The target is a DUF4926 domain-containing protein from Cyanophyceae.

Target sequence: MNETIKLLDVVALTEDLPEVNLYRGQVGTIVEILAGGKAFEVEFCDPSGRTYESLGLQPEQFIVLYFAPVSRAYSSFQVNEPR

Starting nanobody, numbered sequentially along the chain: QVQLVESGGGLVQAGGSLRLSCAASGITVSDYRMAWYRQDPGKQRALVARIRSAEDIRYDDSVKGRFTISRDNAKNTVHLQMNSLKPEDTAVYYCNARDEVSYEMYWGQGTQVTVSS

Predicted complex (target, then binder):
Amino acid sequence: MNETIKLLDVVALTEDLPEVNLYRGQVGTIVEILAGGKAFEVEFCDPSGRTYESLGLQPEQFIVLYFAPVSRAYSSFQVNEPR
Amino acid sequence: QVQLVESGGGLVQAGGSLRLSCAASGITVSDYRMAWYRQDPGKQRALVARIRSAEDIRYDDSVKGRFTISRDNAKNTVHLQMNSLKPEDTAVYYCNARDEVSYEMYWGQGTQVTVSS
């Protein structure tokens, strides 16, 4: 993973969590860094901006989303390699 | 068998207060993430407040400073103190318990809160 996970990052689930009625592809926002950076509180909001769910997730359970075009082929390697 | 039983809802005038209670059986509230959700007609339930410990509490922005979630471990009960109530606080409020490892969840039956202007 070539990214640093930080507060206010927008993320999508990479797995289903049926117990909490969340499914792969649902989008949330990092609102708290937990366990010294090993877990993250993610808030899931509806289109009106209301939080319908919030839970702690491991980095393996989501992917950080990028909306802007990537400007360089090897931008950051501050996190684990390889690509 | 796990049960969560809410009480304390009702009709109150704007500016008033209510105290919701959630009595738990079949679980120990200190082992779970406890929360209050609200349900508006036709919408998904929305998170109002949750507590993992006395030092790990979060509120929806719309209720910060007005609502207080608390836990009474001796009585195995969770509370929501609702002060400075507004008409937009009108909803059915549900108690929720979640095991943060398995994501297993339990829900109460809901209690109606109605705030008149």

Every structure and change in binding described here is a computed prediction, not a measurement.

## Mutant 1: R33 and R98

The binder's R33 in CDR1 and R98 in CDR3 each form a salt bridge with target E53 and a hydrogen bond to the S54 backbone. R98 also rests against target L55. What happens with R to W at position 33 and R to S at position 98?

Prediction: The mutant ranks far lower than the parent sequence, here the starting nanobody, and cannot be placed reliably on the target. Losing both positive partners of E53 is a likely cause.

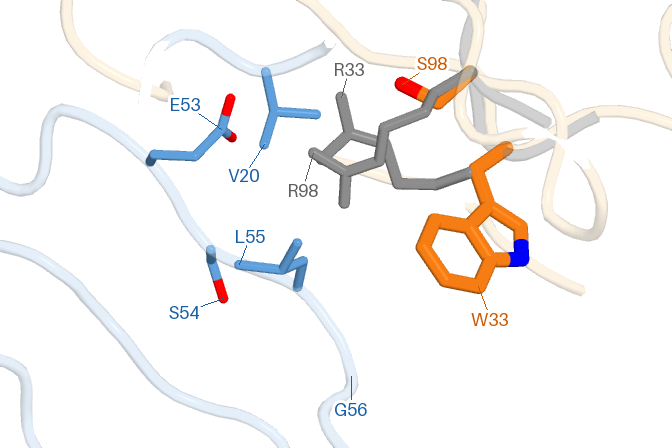
R to W at position 33 and R to S at position 98, overlaid on the parent pose, with old side chains gray, new ones orange and target V20, E53, S54, L55 and G56 blue. In every panel, a dashed line is a polar contact in that particular model; the text goes by what most predictions agree on, which may be fewer bonds.

## Mutant 2: R33 and R58

Binder R58 in CDR2 touches target V31 and pairs with E43. What if R to M at position 58 accompanies R to P at position 33, a partner of target E53?

Prediction: It ranks far lower, and no dependable binding pose emerges. Two charges that suit this acidic surface are gone, and proline may also distort CDR1.

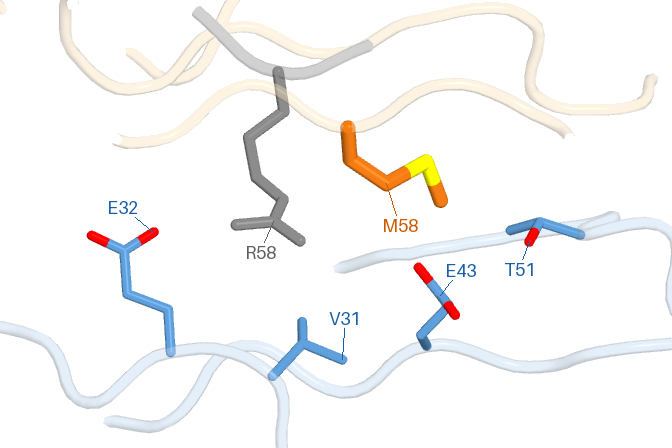
R to M at position 58, near target V31, E32, E43 and T51.

## Mutant 3: R52 and R98

Binder R52 pairs with target E41, as R98 does with target E53. How do R to G at position 52 and R to G at position 98 fare?

Prediction: The pair ranks lower. Neither glycine holds a contact, binder R33 switches from E53 to E41, and binder Y103 loses its hydrogen bonds. The arginines may help keep neighboring contacts aligned.

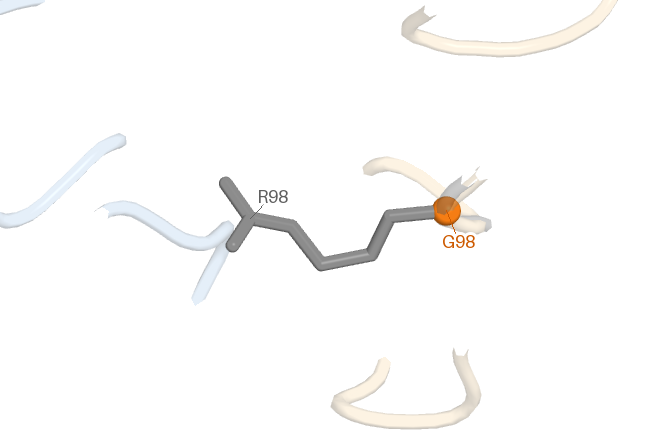
R to G at position 98, with the parent overlaid on the new pose.

## Mutant 4: V101 and M105

In CDR3, V101 has no lasting contact, while M105 lies against target V20. What follows from V to A at position 101 and M to Q at position 105?

Prediction: This mutant ranks higher and becomes the parent sequence. Q105 hydrogen bonds to the backbone of target E19, and binder R98 moves its packing from target L55 to V20. A101 stays unengaged, so the new hydrogen bond is a plausible explanation, though neither mutation is tested alone.

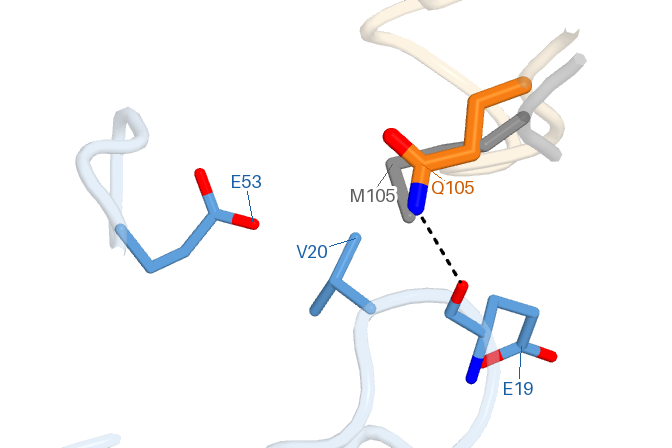
M to Q at position 105, beside target E19, V20 and E53.

## Mutant 5: E100 and Y103

Binder E100 sits near another negative charge, target E41. Binder Y103 covers target L17, E19, V20 and L55 and hydrogen bonds to Q61. What about E to K at position 100 with Y to F at position 103?

Prediction: Together they rank lower. K100 finds no stable partner, and F103 keeps the hydrophobic contacts but loses E19 and Q61. The missing hydroxyl may contribute, but so may the charge reversal.

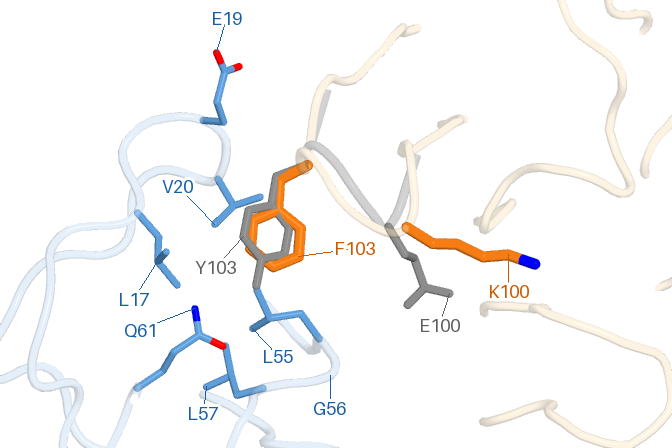
E to K at position 100 and Y to F at position 103, with target L17, V20, L55 and Q61.

## Mutant 6: R58 and Y103

Binder R58 contacts target V31 and E43, while Y103 spans the target's L17, V20 and L55 patch. Where do R to P at position 58 and Y to M at position 103 leave the design?

Prediction: It ranks lower. P58 loses touch with the target, and M103 reaches only V20 and L55. A flexible chain probably covers this patch less well than a ring, and proline may strain the backbone.

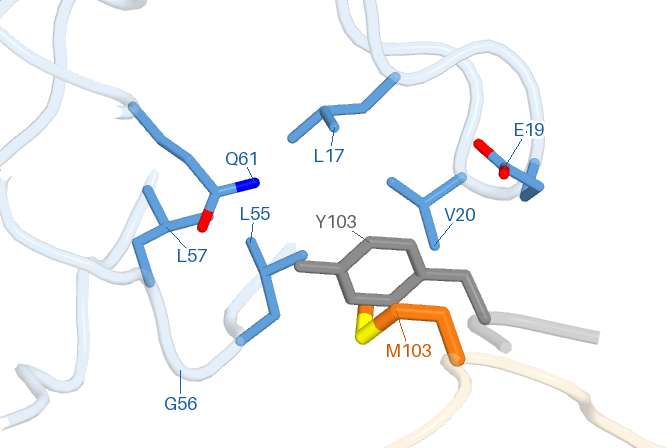
Y to M at position 103, facing target L17, V20, L55 and Q61.

## Mutant 7: R33 and Y103

Binder R33 bonds to target E53 and S54, and the Y103 hydroxyl to target Q61. What comes of R to S at position 33 plus Y to F at position 103?

Prediction: The ranking is about level, and the parent sequence stays. S33 makes no consistent contact, while F103 retains the hydrophobic patch. Binder R58 takes over salt bridges to target E32 and E41 from binder R50. Neither R33 nor the hydroxyl appears indispensable, at least in this combination.

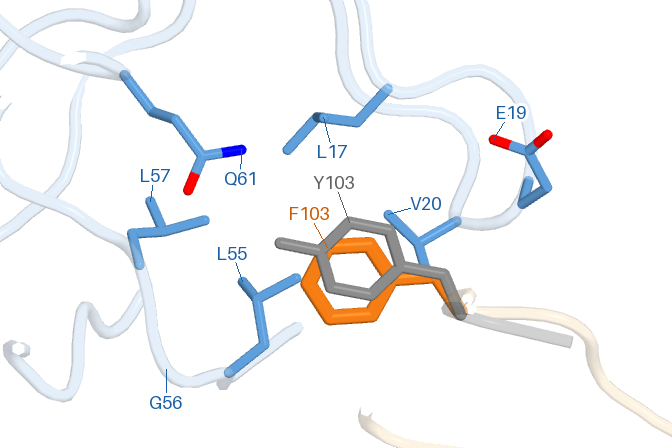
Y to F at position 103, with target L17, V20, L55 and Q61.

## Mutant 8: R98 and Y103

Binder R98 engages target V20, E53 and S54, next to the patch under Y103. How does the design respond to R to W at position 98 and Y to N at position 103?

Prediction: It ranks far lower, and the binder shifts. W98 now meets target G56, N103 meets target Q58, and the backbone hydrogen bond between binder L47 and target T51 breaks. CDR3 seems to have lost both a charged anchor and a hydrophobic one.

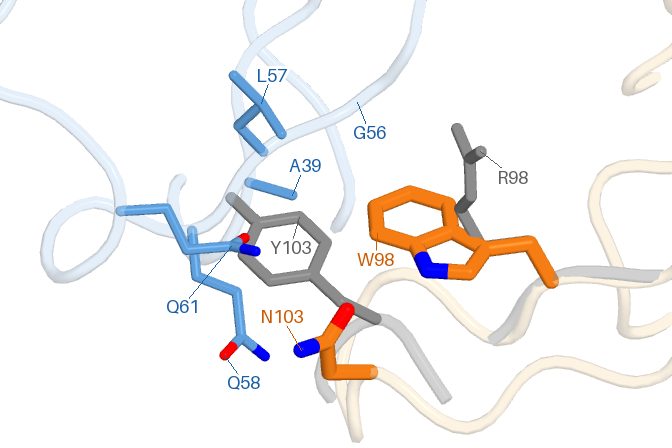
R to W at position 98 and Y to N at position 103 near target G56, Q58 and Q61, with the parent overlaid on the new pose.

## Mutant 9: R58 and R98

Binder R58 and R98 form salt bridges with target E43 and E53, respectively. What is the effect of R to N at position 58 and R to V at position 98?

Prediction: The result ranks far lower, with no trustworthy placement on the target. Short, neutral side chains presumably cannot make up for both salt bridges at once.

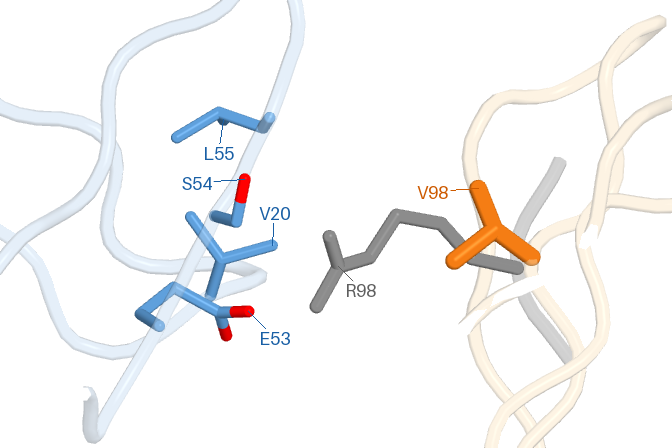
R to V at position 98, overlaid on the parent pose beside target V20, E53, S54 and L55.

## Mutant 10: E100 and Y103

Binder E100 lies near target E41, and Y103 sits on the hydrophobic patch. What do E to D at position 100 and Y to Q at position 103 bring?

Prediction: This version ranks lower. D100 holds no contact, and Q103 only grazes target E19, V20, L55 and G56. A polar amide is probably a poor substitute for the ring's broad face.

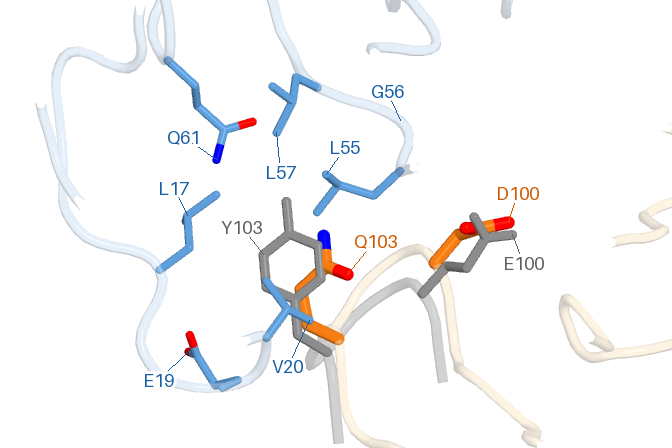
E to D at position 100 and Y to Q at position 103, with target E19, V20, L55 and G56.

## Mutant 11: S53 and E104

Neither S53 nor E104 of the binder has a persistent target contact. What happens with S to V at position 53 and E to R at position 104?

Prediction: The mutant ranks higher, and both mutations enter the parent sequence. Neither new residue engages the target, but binder R52 gains a salt bridge with target E32 and packing against L34. The benefit may be indirect, through loop shape or a more positive charge facing an acidic target.

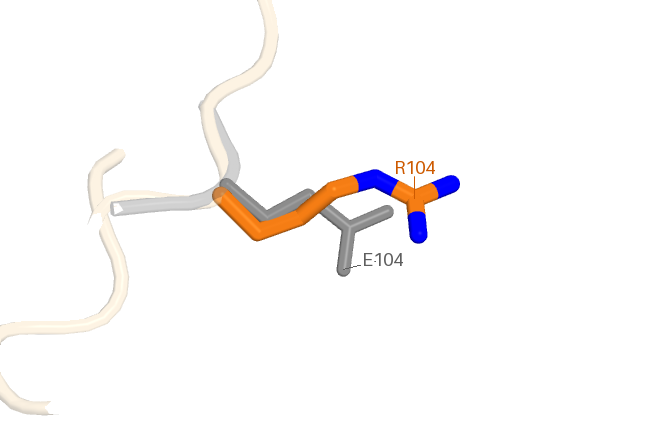
E to R at position 104 of the binder.

## Mutant 12: A54 and I57

A54 and I57 in CDR2 also lack regular contact with the target. How do A to D at position 54 and I to P at position 57 compare?

Prediction: The rank is essentially unchanged, so neither is kept. Both positions remain unengaged, which may explain the tolerance.

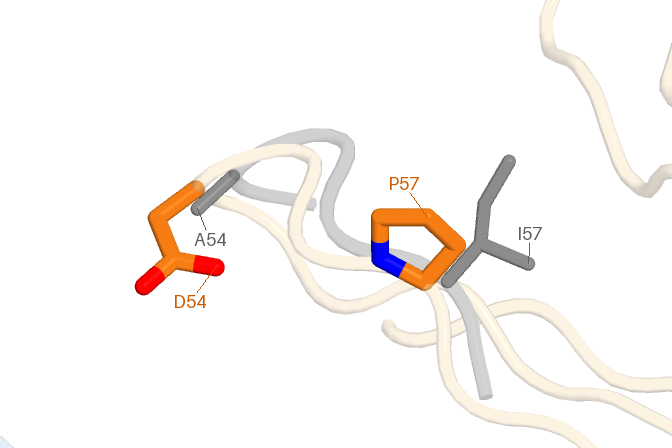
A to D at position 54 and I to P at position 57 of the binder.

## Mutant 13: R52 and S102

Binder R52 now bridges target E32 and E41 and leans on L34, while S102 just brushes target E19. What about R to F at position 52 with S to N at position 102?

Prediction: The combination ranks lower. F52 lies against E41 but cannot complement its charge, a likely cost, and N102 has no firm contact. Binder R33 loses its bridge to target E53, and binder R50 trades target E32 for E43 and S54.

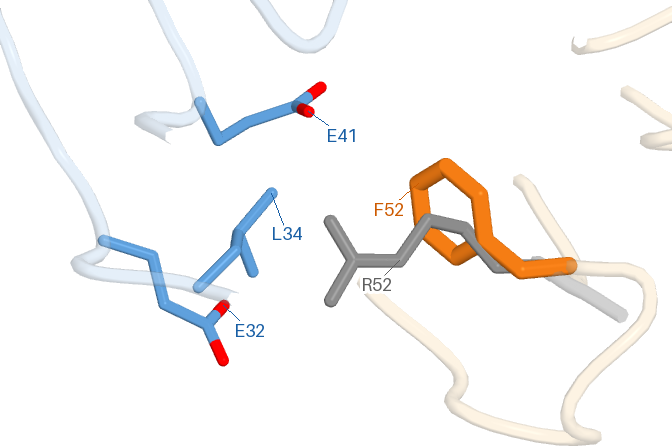
R to F at position 52, beside target E32, L34 and E41.

## Mutant 14: R52 and R58

Between them, binder R52 and R58 pair with target E32, E41 and E43. What follows from R to L at position 52 and R to I at position 58?

Prediction: This mutant ranks far lower, and its pose is uncertain. Two hydrophobic replacements probably leave CDR2 poorly matched to the glutamate cluster.

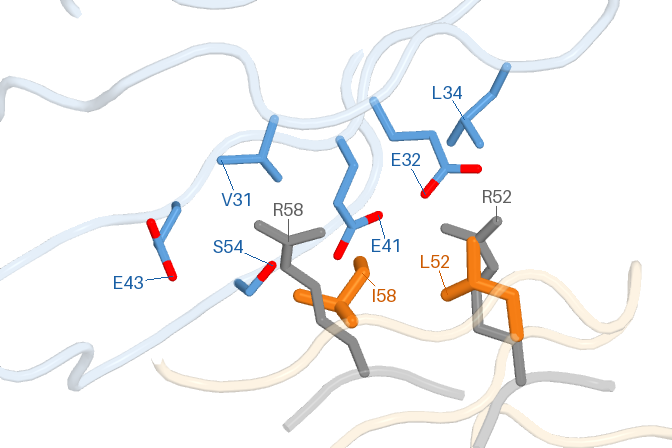
R to L at position 52 and R to I at position 58, with target V31, E32, L34, E41 and E43.

## Mutant 15: R58 and S102

Binder R58 reaches target V31 and E43, and S102 skims target E19. How do R to F at position 58 and S to T at position 102 fare?

Prediction: They rank lower. F58 settles against target T51, T102 has no stable partner, and binder R50 loses its bridge to target E32. Besides removing a charge, the bulky ring may disturb its neighbors.

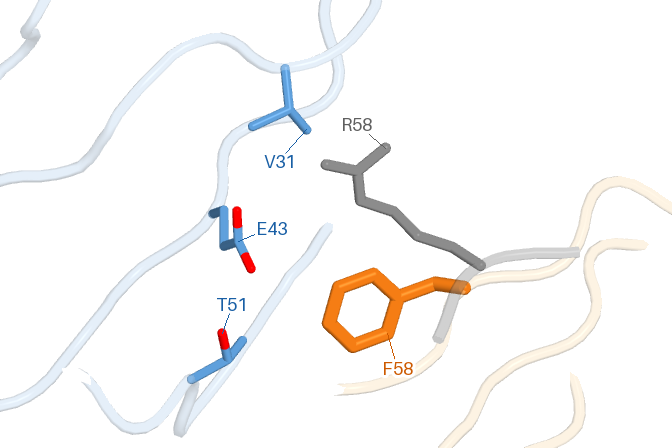
R to F at position 58, near target V31, E43 and T51.

## Mutant 16: D56 and R58

Binder D56 sits close to the like charge of target E32, while R58 contacts target V31 and E43. What comes of D to S at position 56 and R to G at position 58?

Prediction: The design ranks higher and becomes the parent sequence. S56 hydrogen bonds to E32, though binder R52 loses its bridge there and G58 holds no contact. Binder Y37, L47 and R50 gain packing against target E53, S54 and E41, respectively. Relieving the repulsion plausibly outweighs the lost bridges, and glycine may allow a closer fit.

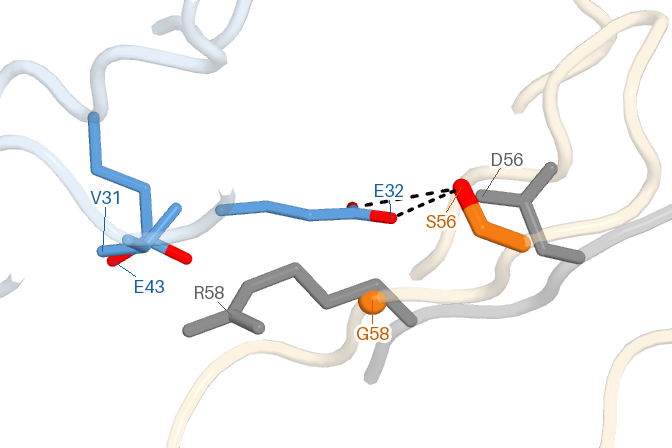
D to S at position 56 and R to G at position 58, with target V31, E32 and E43.

## Mutant 17: S56 and Y103

Binder S56 bonds to target E32, and Y103 covers the hydrophobic patch while bonding to target Q61 and the G56 backbone. What is the effect of S to D at position 56 with Y to V at position 103?

Prediction: The pair ranks far lower. D56 again faces the negative E32, V103 makes only glancing contact, and binder D40 loses its salt bridge with target R50. Repulsion and lost packing probably add up.

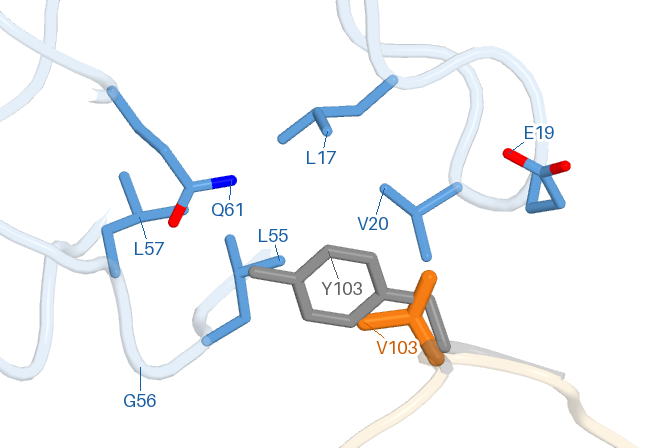
Y to V at position 103, facing target L17, E19, V20, L55 and Q61.

## Mutant 18: R33 and R50

Binder R33 holds target E53 and S54, and binder R50 bridges target E32 and E41. Where do R to D at position 33 and R to Y at position 50 lead?

Prediction: The mutant ranks lower and adopts a different pose. D33 has no lasting partner, while Y50 lies against target L7, L8 and V31 and hydrogen bonds to the V31 backbone. Weaker charge complementarity may drive the move.

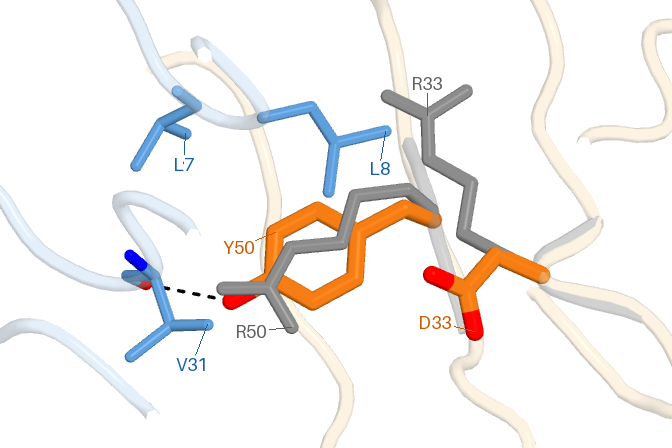
R to D at position 33 and R to Y at position 50, with target L7, L8 and V31 and the parent overlaid on the new pose.

## What this target wants

The best design is mutant 16, which also carries the mutations from mutants 4 and 11 and ranks far higher than the start in predicted binding.

Final sequence: QVQLVESGGGLVQAGGSLRLSCAASGITVSDYRMAWYRQDPGKQRALVARIRVAESIGYDDSVKGRFTISRDNAKNTVHLQMNSLKPEDTAVYYCNARDEASYRQYWGQGTQVTVSS

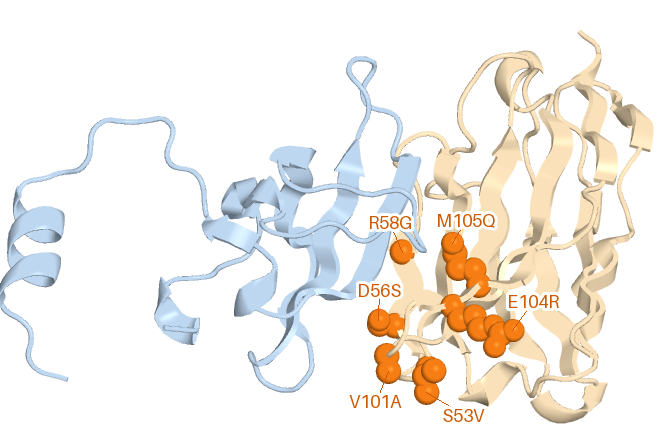
The final complex, with the target pale blue, the binder pale orange and side chains that differ from the start as orange spheres.

The predictions favor arginines facing the target's acidic strands: binder R50 and R52 at the E32 and E41 cluster, and R33 and R98 at target E53 and S54. Every mutant lacking R52 or R98 ranks lower, although each carries a second mutation. R33 and R58 can be spared in some combinations.

They also favor an aromatic ring at binder position 103 over target L17, V20 and L55, with tyrosine adding hydrogen bonds. Neutral polar side chains appear to suit positions 56 and 105, opposite target E32 and the E19 backbone. The binder's framework, never mutated here, contributes too: Y37 meets target E53, D40 meets target R50, and L47 and D60 meet target T51.

The modelled results argue against removing two interface arginines at once, placing an acid at position 56, or giving up the ring at position 103.